Designing a minibinder for methylated diphthine methylhydrolase

The target was methylated diphthine methylhydrolase from Macrostomum lignano, possibly a single domain of it.

Target sequence: MIVEHPTVPYLFLSGSYDESVRVWDTRALGRPVHSLSVGGGVWRLKWSACCQRLLCAAMYNGFKVLAFSSATGLQLLEEFNSPHSSIAYGADWVGSFSESDRQLVATCSFYDHLLCLWSHSF

Starting binder: GSDESRVTARVTNDDRGFTLTAEIVYDRSTHILIVRFTLIDSPGGGRSYTREELREFAEAIVDVMIDRFGIDVDLEDVVDDILEKLAILLA

Predicted complex (target, then binder):
């Protein structure tokens, strides 16, 4: 799967069944600029509205919140696994732009019939 | 903790003869809301809910968040996002 970088027009990101999230530069496509293994096939990849966080559903390895900067690359900031016990199917940020240091996240897993609402601290 | 950390949300559709229910639990120390579906029935053998039915359930979840758990959200701000997750889960 592919998502554009929200503020840098020549960057885009990919999520792969090989369990990596990669950052690509359209001006030099020979290899990824950055790569991070999330430990599971990448099913969802969602930017926060503030463009500072990337939410990832990593199938059999739960949910991840990542950040990217040119200085530090891709970084894993938070994992949300329990109470989910099944394939990470759905993930997205919930609500409009908030001026608080938190934003709600909705995650769902299929076979355990579970929806969680939790918050990520920026 | 809260003494009232568990609520059952229920939506019924008399025309289609089903009830969608879930147990909703809120952990105040971690701020995690957990919705576990306990009775999932759908006419015709598949999970085929109309968008209106999913909205009713999404609104019930948000009402519980606000009224029972005091979570500071605006129903109109979050209901569509929760609806979309329900559509994925219950499809």
């Amino acid at each position: 799967m592919i998502v554009e970088h929200p503020t840098v027009p020549y960057l885009f990101l990919s999520g792969s069944y090989d369990e990596s999230v990669r950052v690509w530069d359209t001006r030099a496509l020979g290899r990824p600029v950055h790569s991070l293994s999330v430990g599971g096939g990448v099913w969802r990849l969602k930017w926060s509205a503030c463009c500072q966080r990337l939410l990832c559903a990593a199938m059999y390895n739960g949910f991840k919140v990542l950040a990217f900067s040119s200085a530090t690359g891709l970084q894993l900031l938070e994992e949300f696994n329990s109470p989910h016990s099944s394939i990470a199917y759905g993930a997205d940020w919930v609500g409009s732009f908030s001026e608080s240091d938190r934003q709600l996240v909705a995650t769902c897993s299929f076979y355990d019939h579970l929806l969680c609402l939790w918050s990520h601290s920026f | 903790g809260s003494d009232e950390s568990r609520v059952t949300a229920r939506v019924t559709n008399d025309d289609r003869g089903f009830t969608l229910t879930a147990e909703i639990v809120y952990d105040r120390s971690t701020h995690i809301l957990i919705v576990r579906f306990t009775l999932i029935d759908s006419p015709g053998g598949g999970r085929s809910y109309t968008r209106e039915e999913l909205r009713e359930f999404a609104e019930a979840i948000v009402d519980v968040m606000i009224d029972r758990f005091g979570i500071d959200v605006d129903l109109e701000d979050v209901v569509d996002d929760i609806l979309e997750k329900l559509a994925i889960l219950l499809a």

All structures and binding effects described here were computed, and none was measured.

Round 1. Ile34→Ser + Arg47→Tyr + Asp77→Asn in the binder was predicted to be harmless, with little change, and the starting design remained the running best. On binder strand 3, Ile34 had rested against target Pro83 and Leu114, which serine only grazed. Asn77, on helix 2, kept a hydrogen bond to target Ser96 but lost the one to its backbone. Loop position 47 stayed clear of the target.

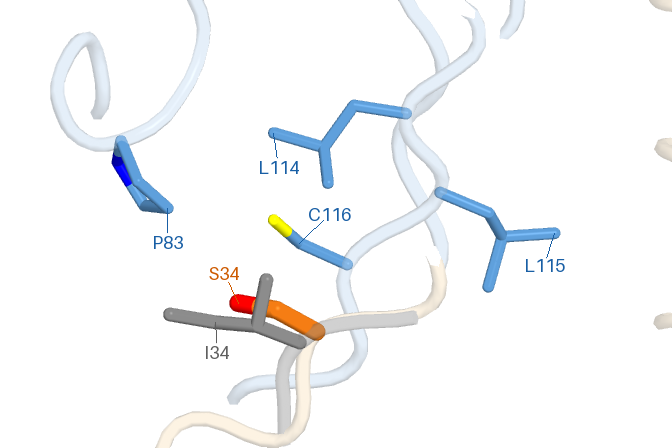
Ile34→Ser beside target Pro83, Leu114, Leu115 and Cys116, with the old side chain gray, the new one orange and target residues blue. Throughout, dashed lines are the polar contacts of just the one model drawn; the text counts only contacts that most of the models share.

Round 2. Ile40→Glu + Asp77→Arg + Lys85→Arg was predicted to bind worse and was dropped. The binder's loop residue 40 lost its contact with target His113, and Arg77 gave up the hydrogen bonds to target Ser96. Lys85, on helix 2, had lain across target Gly90, Ala91, Asp92, Ala106 and Leu115. Arginine formed a salt bridge with Asp92 and touched Cys108 and Leu115, but the binder shifted position.

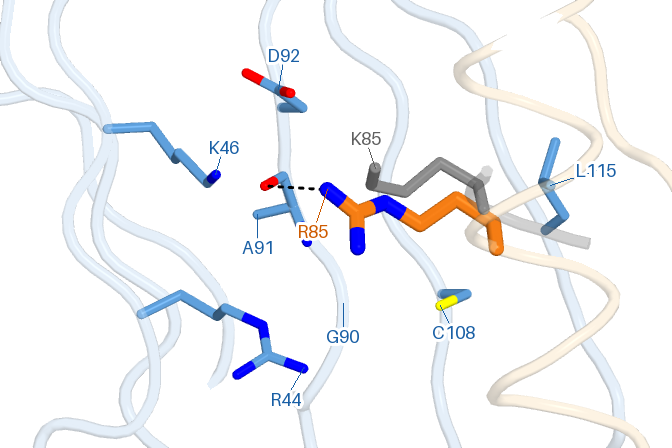
Lys85→Arg near target Gly90, Ala91, Asp92, Cys108 and Leu115.

Round 3. Leu33→Arg + Arg47→Gln + Val73→Met was expected to reduce affinity sharply and was discarded. Binder Leu33 had met target Leu117 through both its side chain and a backbone hydrogen bond. Arginine kept neither, and farther along the strand Arg36 and Phe37 lost hydrogen bonds to target Asp112 and His113. A charge at this hydrophobic spot may have loosened the strand pairing, since loop positions 47 and 73 had little contact before or after.

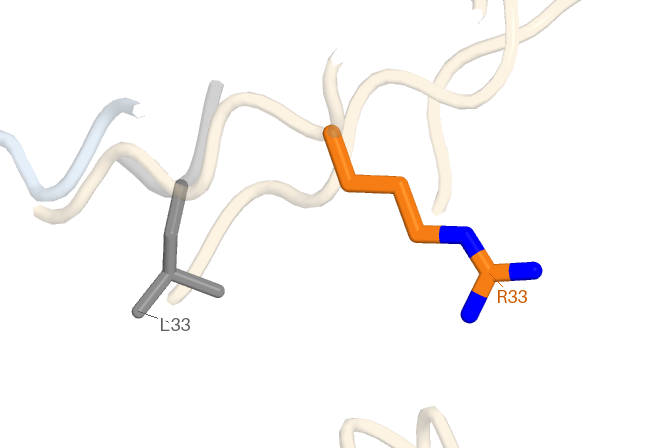
Leu33→Arg, with the old binder overlaid on the new pose and no target residue near enough to draw.

Round 4. Ile88→Val alone was predicted to destabilize the complex, so isoleucine stayed. Both side chains reached from helix 2 to target Tyr89, but valine, one carbon smaller, probably covered the ring less well. Binder Asp77 also slipped from the backbone of target Ser96.

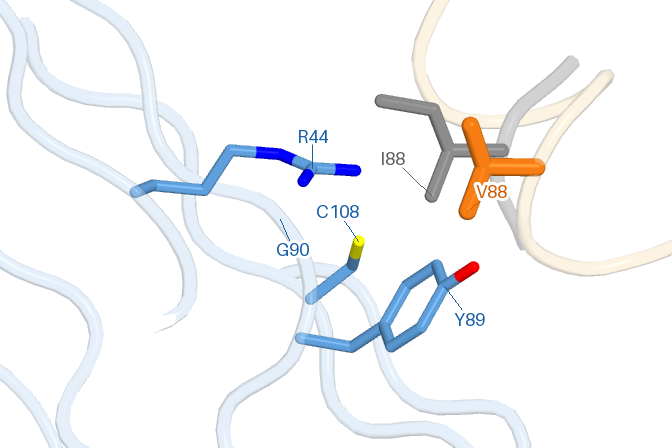
Ile88→Val near target Arg44, Tyr89, Gly90 and Cys108.

Round 5. Ile34→Tyr + Phe37→Arg + Asp81→His was predicted to be harmful and was not kept. Binder Tyr34 still touched target Pro83 but traded Leu114 for Cys116. Phe37 had leaned on target His113 and bonded to its backbone, whereas arginine made no lasting contact. His81, on helix 2, stayed against target Val94 but lost the hydrogen bond to Gly95. Binder Arg36 and Asp77 lost hydrogen bonds too, so the loss had no single clear source.

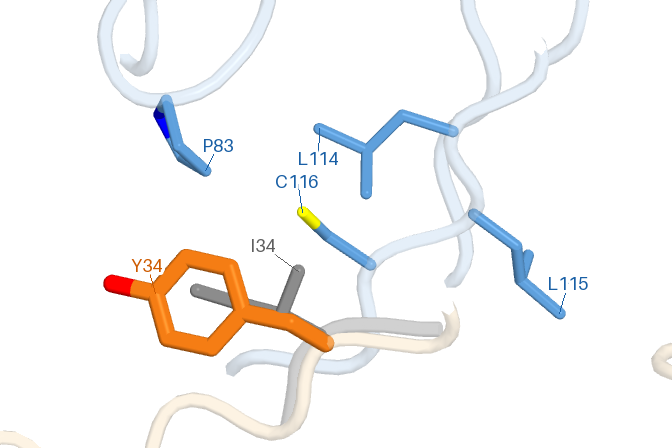
Ile34→Tyr beside target Pro83, Leu114, Leu115 and Cys116.

Round 6. With Val35→Ile + Arg36→Glu + Phe37→Tyr, the design was predicted to bind worse, and the running best stood. Binder Ile35 preserved the pairing with target Leu115, but Glu36 and Tyr37 lost backbone contacts with target Asp112 and His113, suggesting a frayed strand end. Binder Asp77 also let go of target Ser96. New links from binder Asp72 to target Ser98 and binder Lys85 to target Asp92 apparently did not compensate.

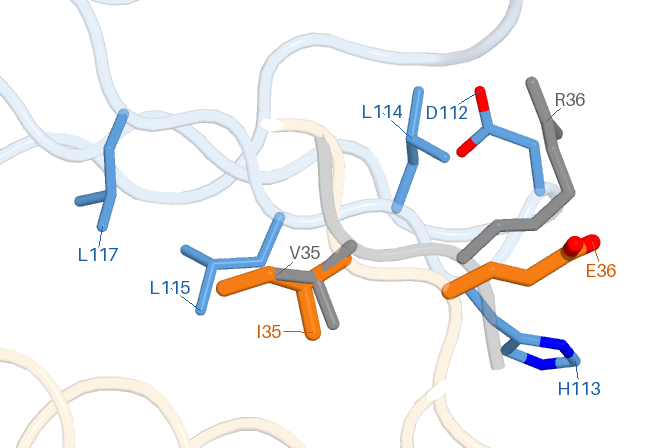
Val35→Ile + Arg36→Glu along target Asp112, His113, Leu114, Leu115 and Leu117.

Round 7. Ile32→Pro + Leu33→Met + Ile82→Leu was predicted to destabilize the complex severely and was rejected. The binder could no longer be placed reliably, so no new contacts could be read. Its Ile32 had sat against target Phe80, while Ile82 on helix 2 only skimmed the target. Proline lacks a backbone NH and may have distorted the strand just before residue 33 paired with target Leu117.

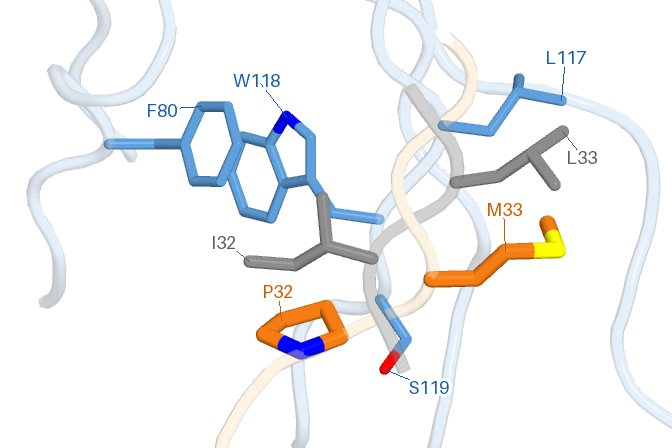
Ile32→Pro + Leu33→Met near target Phe80, Leu117, Trp118 and Ser119.

Round 8. Leu86→Ala was expected to enhance affinity greatly and gave a new running best. The binder's leucine, on helix 2, had only brushed target Leu115, and alanine made no contact. Removing bulk may have let the helix settle differently, as binder Lys85 gained a salt bridge with target Asp92 and a contact with Cys108. However, binder Asp77 left target Ser96 and binder Asp81 neared the like-charged Asp92, so the contacts did not fully explain the gain.

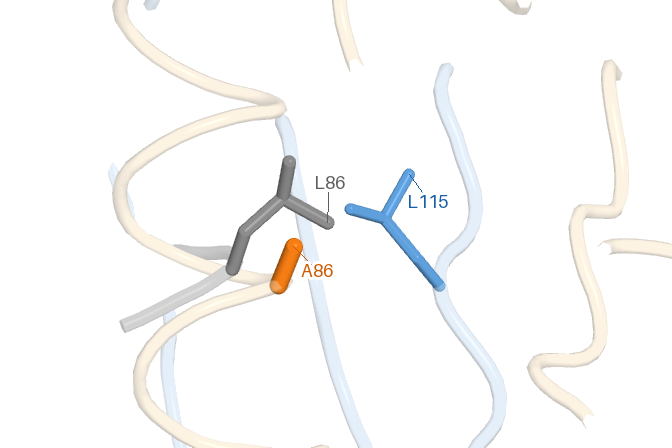
Leu86→Ala beside target Leu115.

Round 9. Ile34→Gln + Val35→Ala + Ile88→Leu was predicted to be helpful, and all three were carried forward. Binder Gln34 kept only target Pro83 of its former neighbors, Ala35 still paired with target Leu115, and Leu88 still met target Tyr89. Binder Lys85 gained contact with target Gly90 and Ala91, while binder Phe37 and Leu89 each lost a contact with target His113. No one replacement could be credited.

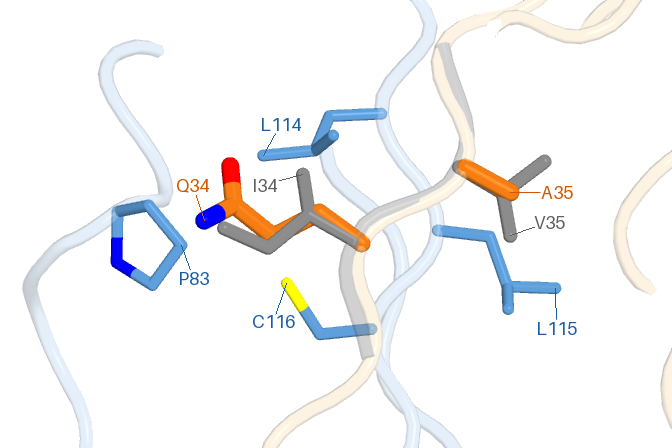
Ile34→Gln + Val35→Ala beside target Pro83, Leu114, Leu115 and Cys116.

Round 10. Leu33→Phe + Glu52→Ala + Val78→Thr was predicted to bind much worse and was set aside. Binder Phe33 kept both contacts with target Leu117, though Ala35 lost its side-chain contact with target Leu115. On helix 2, the more polar Thr78 drew away from target Val94, perhaps weakening a hydrophobic patch. Position 52, on helix 1, never engaged the target. These modest changes left the size of the loss unexplained.

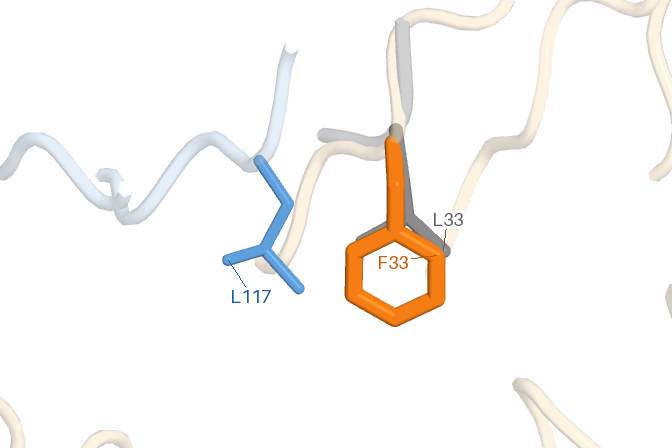
Leu33→Phe beside target Leu117.

Round 11. Met65→Val was expected to reduce affinity, so methionine was retained. Its long, flexible side chain had stretched from binder helix 1 to target Leu117. Valine lost that contact, most likely because it was too short.

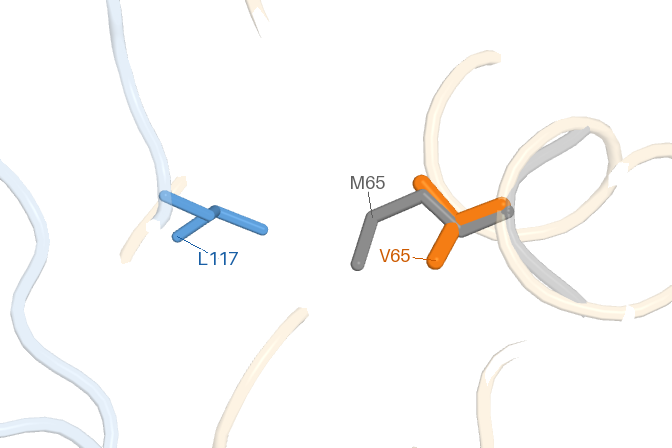
Met65→Val near target Leu117.

Round 12. Arg36→Trp + Leu39→Asn + Lys85→Gln was predicted to stabilize the complex and became the running best. Binder Trp36 lay against target Leu114 without arginine's hydrogen bond to Asp112, and position 39 stayed off the target. Gln85 exchanged the salt bridge with target Asp92 for a hydrogen bond to the Ala91 backbone, and a neutral side chain may have been easier to bury there. Binder Ile40 returned to target His113, binder Asp77 bonded to target Ser96 again, and binder Asp81 no longer crowded Asp92. The gain belonged to the set as a whole.

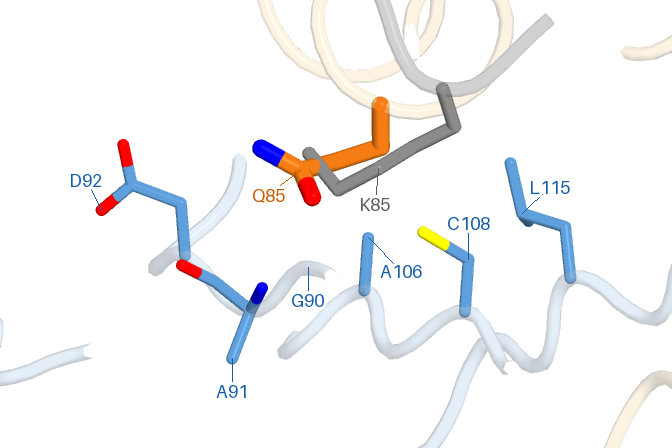
Lys85→Gln among target Gly90, Ala91, Asp92, Ala106, Cys108 and Leu115.

Round 13. Ile32→Phe + Ala35→Asp + Leu88→Phe was predicted to be very harmful and was abandoned. No dependable binding position emerged. Aspartate put a charge where the binder strand paired with target Leu115, and the larger rings may have crowded target Phe80 at binder position 32, or Tyr89 and Cys108 at position 88. Any of these could have been responsible.

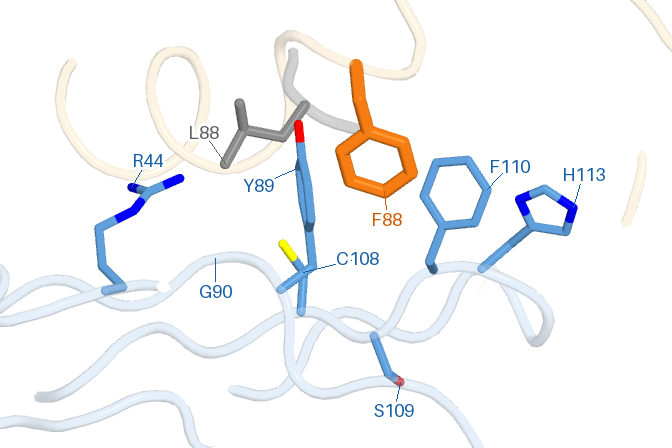
Leu88→Phe near target Tyr89, Gly90, Cys108, Phe110 and His113.

Round 14. Gln85→Val was predicted to leave binding about the same, and glutamine stayed. Valine gave up the hydrogen bond to target Ala91 but nestled against Ala106, Thr107, Cys108 and Leu115, while binder Ile82 reached target Val94. Nonpolar contact apparently made up for the lost bond.

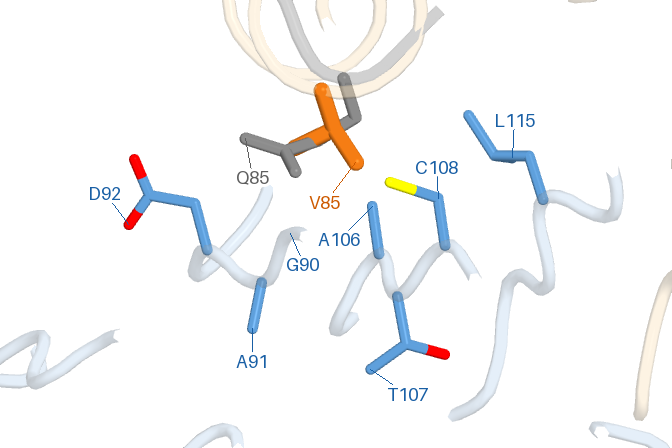
Gln85→Val among target Ala91, Ala106, Thr107, Cys108 and Leu115.

Round 15. Phe37→Arg, this time alone, was predicted to bind far worse and was not adopted. Binder Phe37 had bonded to the backbone of target His113 and rested on Leu115. Arginine lost both contacts, and binder Ile40 came off His113. The ring seemed to anchor this end of the strand, which also fitted round 5.

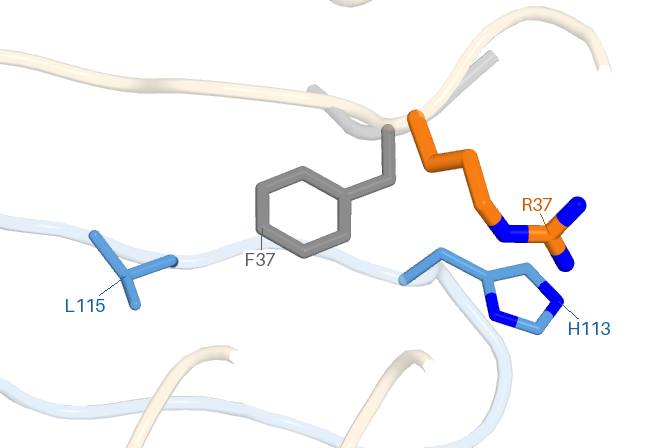
Phe37→Arg near target His113 and Leu115.

Round 16. Val78→Ile was predicted to be harmless, with no clear gain, so the running best was unchanged. Both binder side chains touched target Val94, and the extra carbon found no new partner.

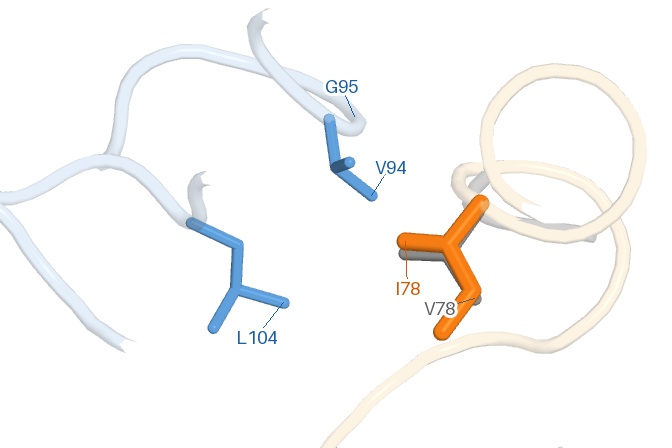
Val78→Ile near target Val94, Gly95 and Leu104.

The overall best was the design from round 12, carrying Ile34→Gln + Val35→Ala + Arg36→Trp + Leu39→Asn + Lys85→Gln + Leu86→Ala + Ile88→Leu. It was predicted to bind far better than the start, with a confidently modelled interface.

Final binder: GSDESRVTARVTNDDRGFTLTAEIVYDRSTHILQAWFTNIDSPGGGRSYTREELREFAEAIVDVMIDRFGIDVDLEDVVDDILEQAALLLA

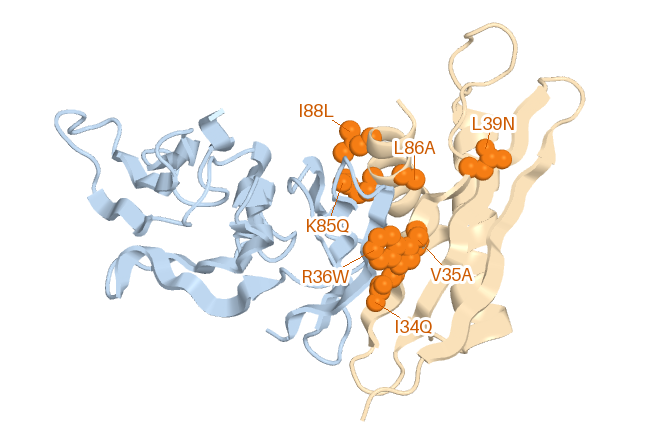
The final complex, with the target pale blue, the binder pale orange and side chains that differ from the start as orange spheres.

The predictions favored a binder strand paired through its backbone at positions 33, 35 and 37 with target Leu117, Leu115 and His113. Its preferred side chains were nonpolar: Ile32 against target Phe80, Leu33 against Leu117, alanine or valine at 35, Trp36 against Leu114 and Phe37 against Leu115. Binder position 34 tolerated polar residues, and the reach of Met65 to target Leu117 mattered.

On binder helix 2, the predictions favored a small residue at 86, leucine or isoleucine at 88 against target Tyr89, and valine or isoleucine at 78 against target Val94. Glutamine and valine served about equally at 85, while the Ser96 hydrogen bonds from binder Asp77 appeared dispensable. The clearest things to avoid were arginine at 37, valine at 65 or 88, and a return to leucine at 86. Proline at 32, charges at 33 or 35, and phenylalanine at 32, 33 or 88 were also suspect, though each was tried only alongside other replacements.